Designing a minibinder against the sulfurtransferase subunit TusB

The surface this binder covers on TusB, a sulfurtransferase complex subunit from Methylococcales, runs along a helix near the C-terminus and spreads onto neighbouring helices, strands and loops. It combines aromatic and aliphatic side chains with scattered charges. The 84-residue minibinder lays its second and third helices across it.

Target sequence: MLHIVSKVPLTTRLFDRLGTNENDSVIITGDAVITVMREGEWANYWAVVVTQMTVNVLSVDLAIRGLVESDLVSGLKLVDYSGFVDLTVVHPVMHSWH

Starting binder sequence: MSEEEFELLLKEVREFFKEEKEELENPDEDPDELYHRFLLAFPRVVKLMREVKLSKEQSEELKKVMKEAASDSVDVLLERAKSQ

Folding the sequences together gives this model.
């Protein structure tokens, strides 16, 4: 399953549902990209999730917000829109978090 | 899928993404909602790809059209961010 995370605020319900399914992936887009900042409220939650599955972040949304990779939690995979399209093709089921 | 049917499909997919791109500029709606809806257009086309029988070559060409649609929309997304 591909989890599309695009809106703030997040809740712990998101992380409870992400669980340990290694076949799942996350794509973080839009305002939600601010939640992957290493000194942010959600940094420890994302730090756990990246050990369990691939967590992708849309690079254009980081750039718009002036964020660079050194600002972020370790272990994220930065993708462009080409990578986003590839993720939608690979995953048969997608869930949008709004 | 026959070549003629596939060309019609490509035309429809291109028009669909053109309409979705134009909706990104709708002043009456929340920009974040428009962006979210635009991103969900891609899974909708993937669902169609799975329902029709495409050759490997047809699948790659349609995926290329999807990547072009995403790339073409980047400038609209950047301009909306600046005008906020």
């Amino acid at each position: 399953m591909l989890h599309i995370v695009s809106k703030v605020p997040l809740t712990t319900r998101l992380f409870d549902r992400l669980g340990t399914n290694e076949n799942d992936s996350v794509i973080i887009t839009g305002d939600a990209v601010i939640t992957v900042m290493r000194e942010g409220e959600w940094a420890n939650y994302w730090a756990v999730v990246v050990t369990q599955m691939t967590v992708n972040v849309l690079s254009v949304d980081l750039a718009i917000r002036g964020l660079v990779e050194s600002d972020l939690v370790s272990g994220l995979k930065l993708v462009d829109y080409s990578g986003f399209v590839d993720l939608t093709v690979v995953h048969p089921v997608m869930h949008s978090w709004h | 899928m026959s070549e003629e049917e596939f060309e019609l499909l490509l035309k429809e997919v291109r028009e669909f993404f053109k309409e979705e791109k134009e909706e990104l500029e709708n002043p009456d709606e929340d920009p974040d909602e428009l962006y979210h809806r635009f991103l969900l257009a891609f899974p909708r086309v993937v669902k169609l790809m799975r329902e029709v029988k495409l050759s490997k070559e047809q699948s790659e060409e349609l995926k290329k059209v999807m990547k072009e649609a995403a790339s073409d929309s980047v400038d609209v997304l950047l301009e909306r961010a600046k005008s906020q």

All structures here, and all judgements of whether a mutation helps, hurts or changes nothing, are computed rather than measured. Each mutant is made from and compared with the baseline, meaning the best design so far. Mutations are always in the binder.

The first mutant has tyrosine in place of Lys63, a third-helix residue that forms a salt bridge with the target's Asp86 and rests against its Val89. Predicted binding is reduced. The mutant has no reliable modelled pose, so its contacts are unknown, but losing the charge pair is a plausible cause.

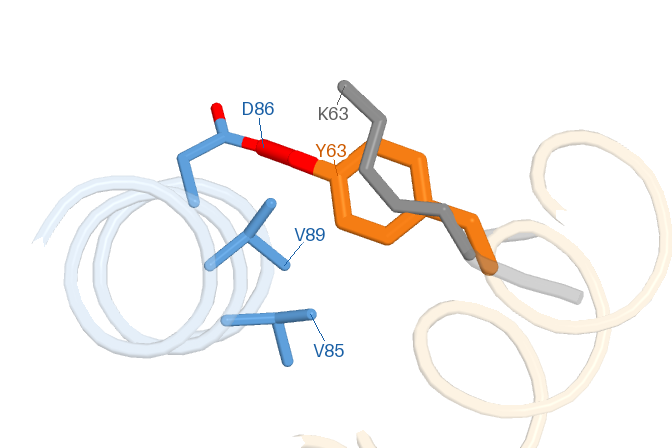
Tyrosine in place of Lys63, with the old side chain gray, the new one orange, and target Val85, Asp86 and Val89 blue. The close-ups each come from a single predicted structure, whose polar contacts are dashed; the text goes by what most predictions agree on, which may be fewer bonds.

Next comes leucine in place of Phe42, which reaches from the second helix to the target's Phe84 and Val85. This is a much poorer predicted binder, and it cannot be placed on the target with confidence. Leucine is also hydrophobic, so the trouble may lie in how its shape fits this patch.

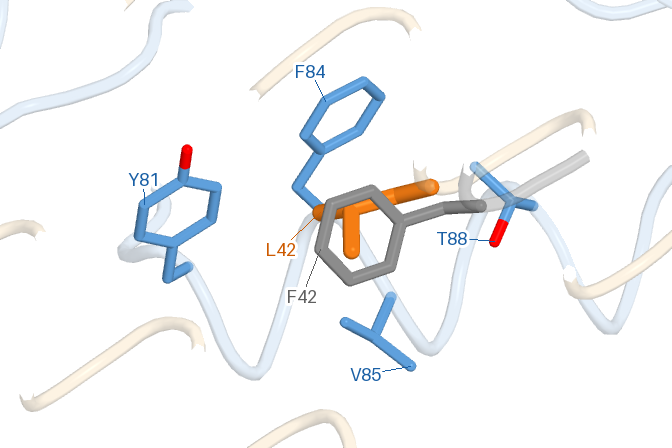
Leucine in place of Phe42, beside target Tyr81, Phe84, Val85 and Thr88.

Glu33, also on the second helix, makes a salt bridge with the target's Lys7. With asparagine in place of Glu33, predicted binding is reduced. No dependable pose emerges, though a shorter, neutral amide would be expected to give up that attraction.

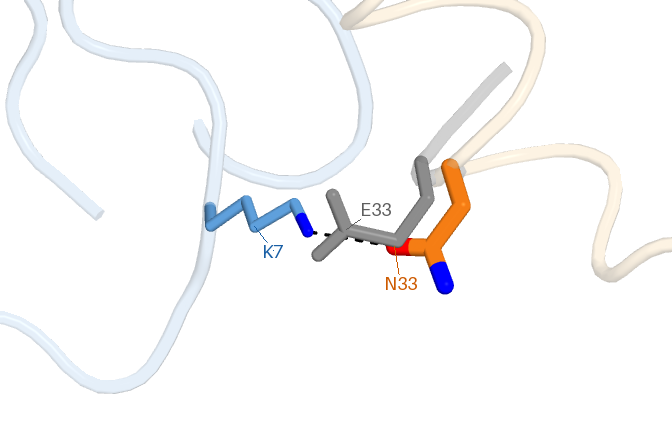
Asparagine in place of Glu33, near target Lys7.

Glutamine in place of Pro43 changes a second-helix residue that sits against the target's Thr88 and Met94. Predicted binding is sharply reduced. The new contacts are uncertain, but there may be too little room here for a long polar side chain.

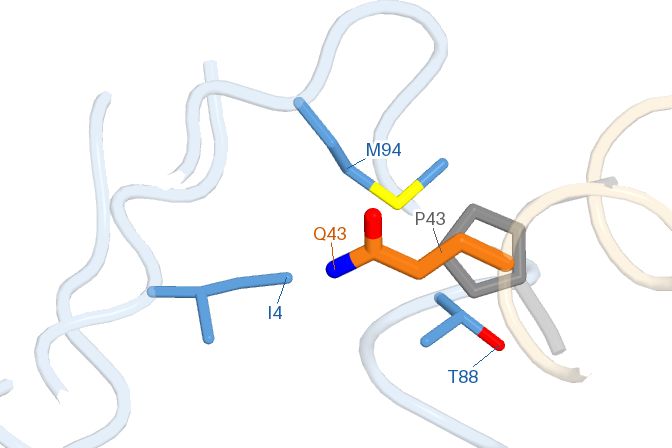
Glutamine in place of Pro43, overlaid on the baseline pose with target Ile4, Thr88 and Met94.

Arginine in place of Glu33 revisits the partner of the target's Lys7. The mutant is a poorer predicted binder, without a trustworthy pose. The likely reason is that a pair of opposite charges becomes a pair of positive ones.

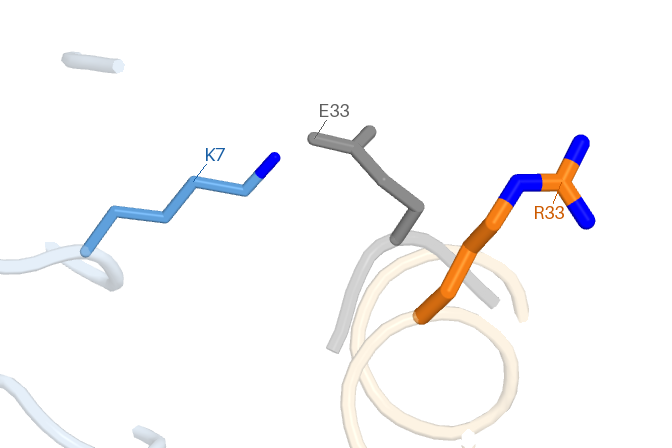
Arginine in place of Glu33, near target Lys7.

Asparagine in place of Asp32 neutralizes a second-helix carboxylate lying close to the target's negatively charged Asp31. Predicted binding is reduced, and the binder's placement is unclear. Removing a repulsion might be expected to help, so the starting contacts do not explain this result.

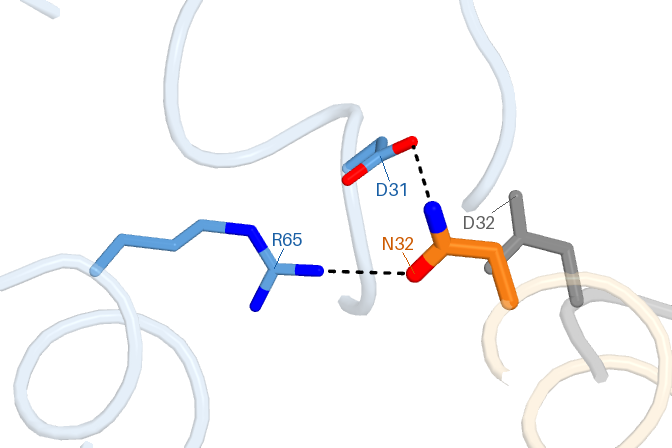
Asparagine in place of Asp32, with target Asp31 and Arg65.

A double mutant puts aspartate in place of Glu33, which pairs with the target's Lys7, and glutamate in place of Pro43, which touches the target's Thr88 and Met94. It is a far poorer predicted binder, with no settled pose. Aspartate may be too short for the salt bridge, and glutamate may fit badly as glutamine seems to, but the effects cannot be separated.

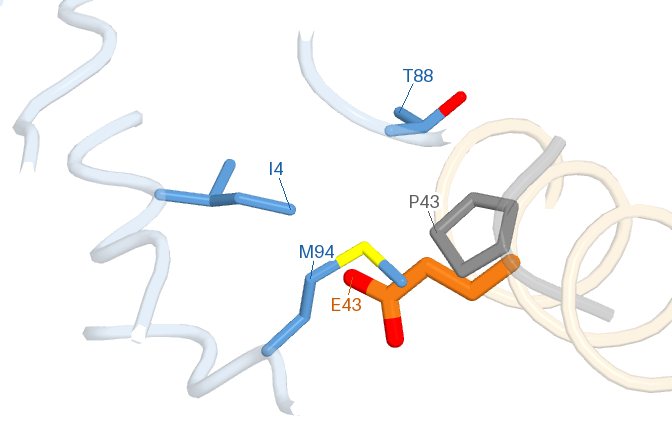
Glutamate in place of Pro43, overlaid on the baseline pose with target Ile4, Thr88 and Met94.

Another pair is asparagine in place of Arg50 and phenylalanine in place of Leu77. From the second helix, Arg50 hydrogen bonds to the target backbone at Val89, His91 and Pro92, while Leu77 on the third helix touches the target's Tyr81. Predicted binding is reduced. With no reliable pose to inspect, either asparagine's short reach or phenylalanine's bulk could be responsible.

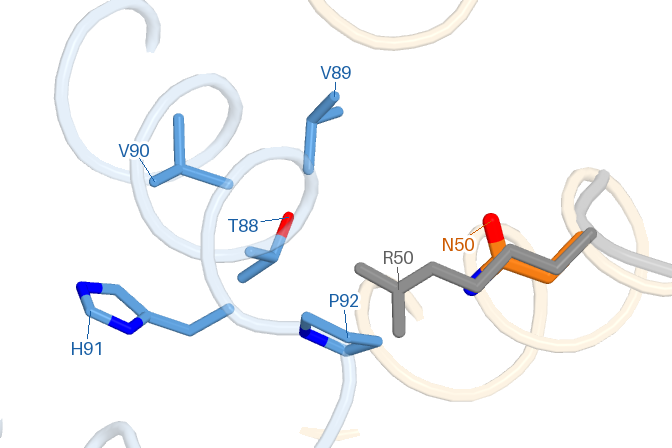
Asparagine in place of Arg50, beside the target stretch from Thr88 to Pro92.

Isoleucine in place of Val46 comes together with serine in place of the binder's Ala81. The valine, on the second helix, meets the target's Thr88 and Val89, and the alanine, on the third, meets its Ile64. Predicted binding is greatly reduced, and the new contacts cannot be established. An extra carbon may crowd one site, or a hydroxyl may suit the other poorly.

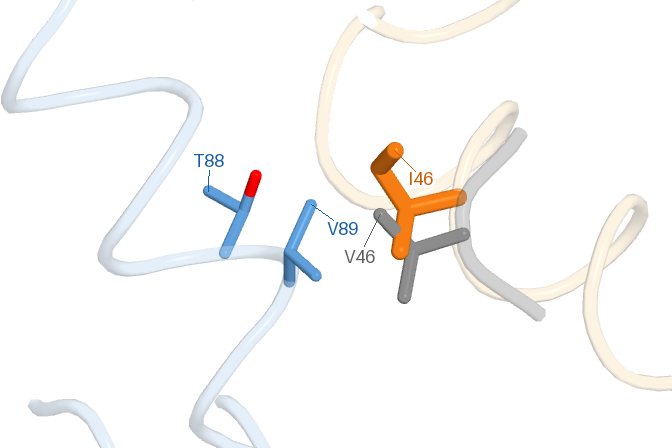
Isoleucine in place of Val46, with target Thr88 and Val89.

Lys67, on the third helix, hydrogen bonds to the target's Ser82, lies against its Val85 and forms a salt bridge with its Asp86. Glutamate in place of Lys67 gives a much poorer predicted binder. The pose is uncertain, but turning the attraction to the target's Asp86 into repulsion is a reasonable explanation.

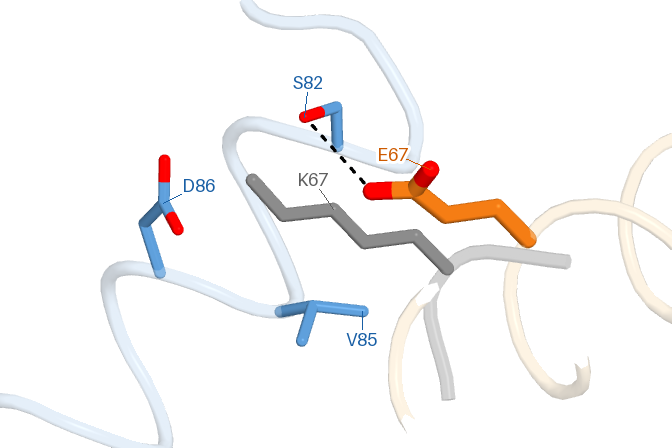
Glutamate in place of Lys67, with target Ser82, Val85 and Asp86.

The next mutant has tyrosine in place of Phe42, which contacts the target's Phe84 and Val85, and glutamate in place of Lys63, which pairs with its Asp86. Predicted binding is strongly reduced, and no convincing pose results. A hydroxyl in a hydrophobic patch and an acid facing another acid could both contribute.

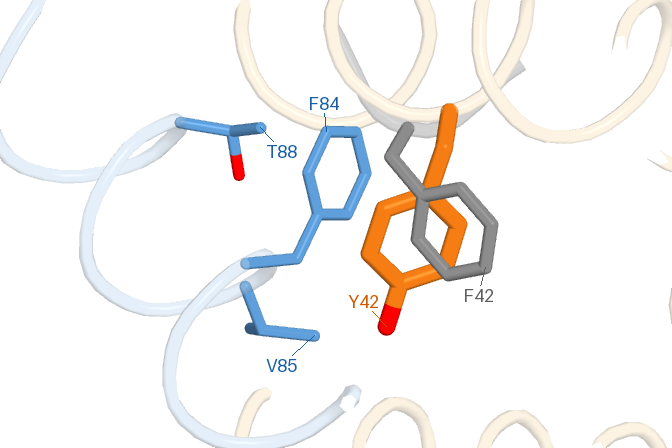
Tyrosine in place of Phe42, beside target Phe84, Val85 and Thr88.

Glutamate in place of Tyr35 replaces a second-helix ring that lies against the target's Gly30 and Asp61 and hydrogen bonds to its Asp61 and Tyr81. Predicted binding is greatly improved, and this mutant becomes the baseline. Glu35 keeps the hydrogen bond to the target's Tyr81 but brings a negative charge near its Asp61. Elsewhere, binder Leu78 gains contact with target Val60, and binder Arg50 loses its bond to the backbone of target His91. These contacts do not readily explain so large a gain, though removing the ring may let the helices settle differently.

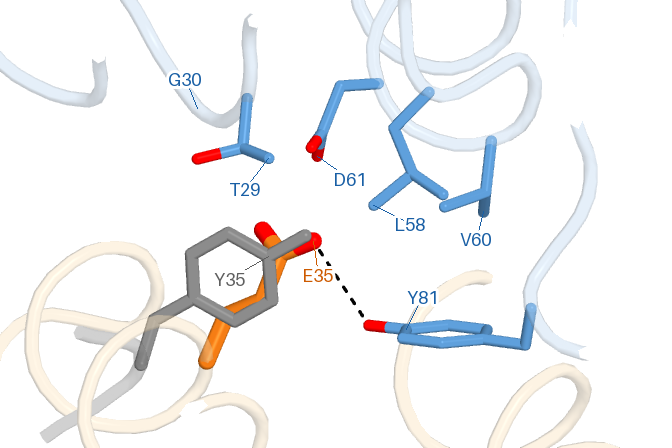
Glutamate in place of Tyr35, among target residues including Gly30, Val60, Asp61 and Tyr81.

On that background come isoleucine in place of Phe42, the contact for the target's Phe84 and Val85, and glutamate in place of Val74, a third-helix neighbour of the target's Tyr81. This is a much better predicted binder, and both mutations are carried forward. Ile42 keeps the old contacts and adds the target's Thr88. Glu74 lies along the target's Val60, Asp80 and Tyr81, despite sharing a charge with the aspartate. Binder Glu35 and Phe38 also come to rest against target Tyr81, while binder His36 trades a hydrogen bond to target Ser96 for contact with target Lys7. Fuller packing around the tyrosine may account for the gain, but neither mutation can be credited alone.

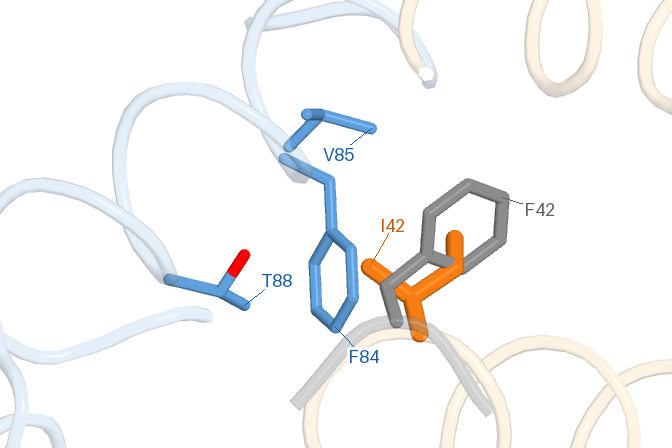
Isoleucine in place of Phe42, beside target Phe84, Val85 and Thr88.

Tyrosine in place of Phe38 adds a hydroxyl to the second-helix ring that now touches the target's Tyr81. Predicted binding is essentially unchanged, and the baseline keeps phenylalanine. The new ring makes the same contact, which suggests that the hydroxyl adds little.

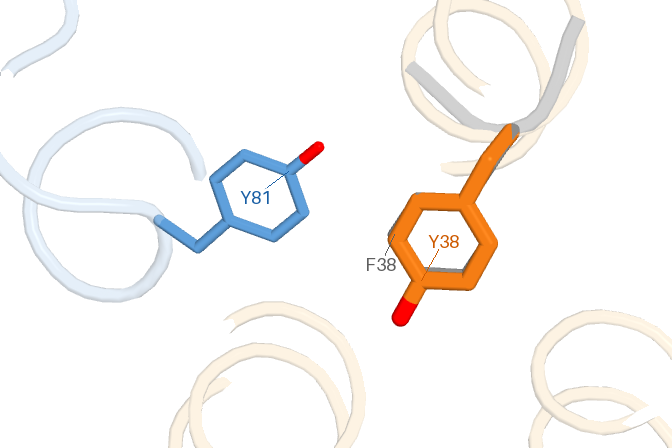
Tyrosine in place of Phe38, next to target Tyr81.

Alanine in place of Lys67 shortens a side chain that lies across the target's Ser82, Val85 and Asp86 and forms a salt bridge with the aspartate. Predicted binding is greatly reduced. Alanine reaches only the target's Ser82. Binder Glu33 also loses its salt bridge to target Lys7, although binder Glu74 gains a hydrogen bond to the backbone of target Tyr81. Taken with the glutamate mutant at this position, this suggests that lysine's reach and positive charge are what suit the site.

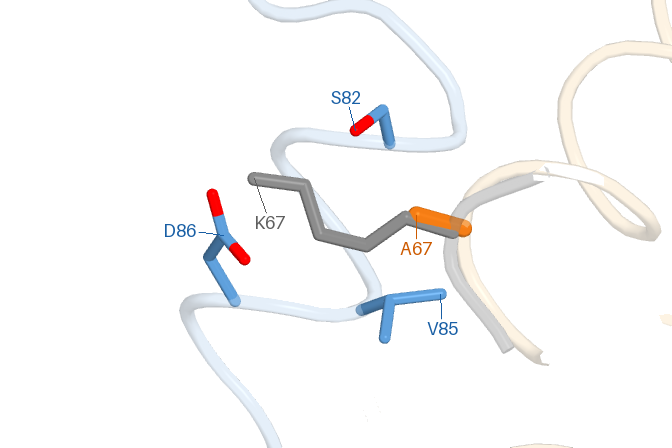
Alanine in place of Lys67, with target Ser82, Val85 and Asp86.

Glycine in place of Pro43 removes a ring that, in this baseline, rests on the target's Met94. Predicted binding is improved, and glycine joins the baseline. It only grazes the target's Thr88 and Met94. Binder Asp32 now touches target Gly30 and hydrogen bonds to the backbone of target Asp31, while nearing the like charge of target Asp61. The binder's His36, Leu39 and Met66 lose contact with the target's Lys7, Leu58 and Val85, respectively. Proline distorts helices, so glycine may let this one adjust without adding the bulk of glutamine or glutamate.

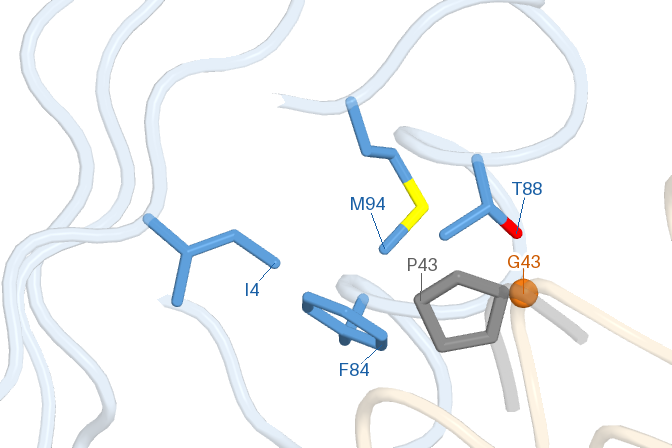
Glycine in place of Pro43, with target Ile4, Phe84, Thr88 and Met94.

Leucine in place of Phe38 is paired with alanine in place of Leu40, both on the second helix. The phenylalanine contacts the target's Tyr81, whereas Leu40 just brushes its Ile4 and Met94. The result is a poorer predicted binder. Leu38 still reaches the target's Tyr81, but Ala40 makes no consistent contact. Binder Asp32 loses its newly gained contacts, although binder Lys67 and Leu77 pick up packing with target Asp86 and Tyr81, respectively. Losing either the aromatic ring or the bulk of Leu40 could be the cause.

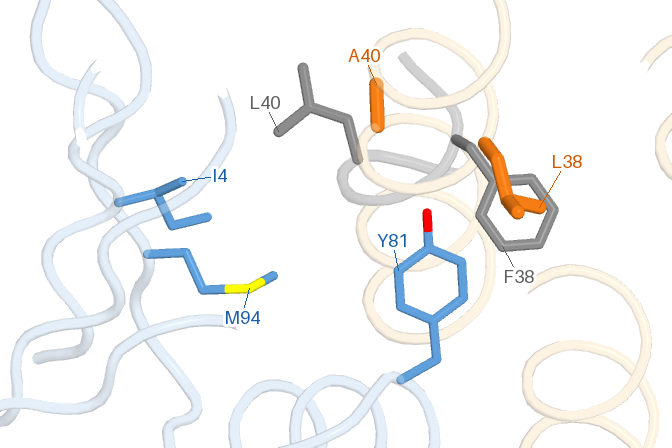
Leucine in place of Phe38 and alanine in place of Leu40, with target Ile4, Tyr81 and Met94.

Lysine in place of Asp32 reverses a charge near the target's Asp31 and Asp61. The baseline aspartate also touches target Gly30, hydrogen bonds to the backbone of target Asp31 and forms a salt bridge with target Arg65. Predicted binding is reduced. Lys32 lies against the target's Ile64 and Arg65 instead. Some packing is gained elsewhere, but binder Glu33 loses its polar links to target Lys7 and His98, and binder His36 its bond to target Ser96. The pairing with the target's Arg65 may outweigh the nearby repulsions, which would also fit the asparagine result.

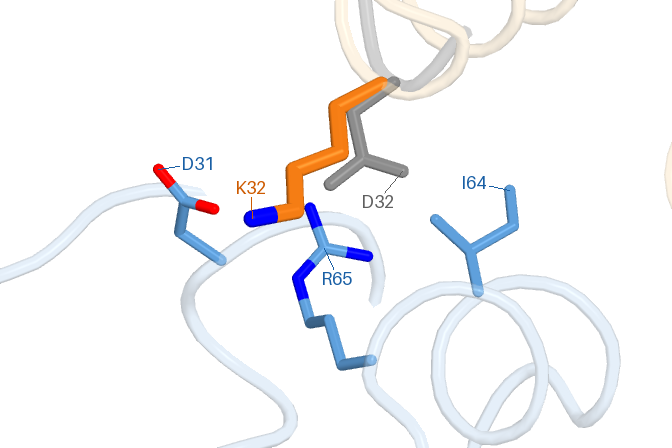
Lysine in place of Asp32, with the baseline overlaid on the mutant's pose beside target Asp31, Ile64 and Arg65.

The best design overall has glutamate in place of Tyr35, isoleucine in place of Phe42, glycine in place of Pro43 and glutamate in place of Val74. It is a far better predicted binder than the starting design, and its interface is modelled with confidence.

Final binder sequence: MSEEEFELLLKEVREFFKEEKEELENPDEDPDELEHRFLLAIGRVVKLMREVKLSKEQSEELKKVMKEAASDSEDVLLERAKSQ

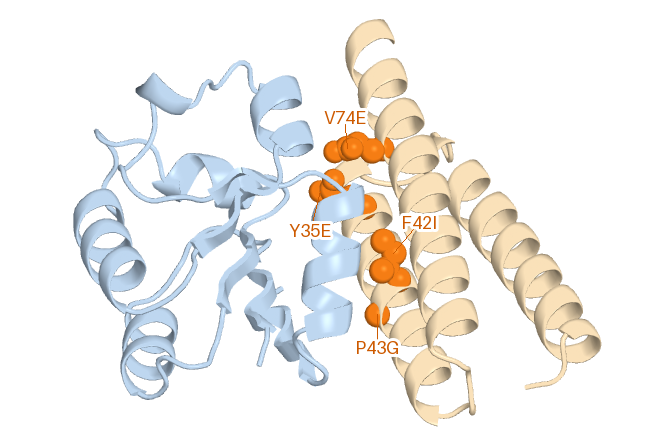
The whole final complex, with the target pale blue, the binder pale orange and the side chains that differ from the start as orange spheres.

The predictions favor a binder that covers the target's Tyr81, Phe84, Val85, Thr88 and Val89 with closely fitted, mostly hydrophobic side chains. Here those are the binder's Leu39, Ile42, Val46 and Ala70, plus phenylalanine or tyrosine at position 38. Binder Leu77, Leu78 and Ala81 extend the cover over target Val60 and Ile64. Glutamate is favored over tyrosine at binder position 35, Ile42 and Glu74 are supported as a pair, and glycine does best of the residues tried at position 43.

Around that core, the predictions favor lysines at binder positions 63 and 67 facing target Asp86, glutamate at 33 facing target Lys7, and aspartate at 32 facing target Arg65, with binder Arg50 reaching the target backbone. They argue against neutralizing or reversing those salt bridges, putting long polar side chains at position 43, and treating hydrophobic residues at position 42 as interchangeable. A nearby like charge is not enough reason to remove an acid, since the binder's Asp32, Glu35 and Glu74 all have one in the best predicted binder.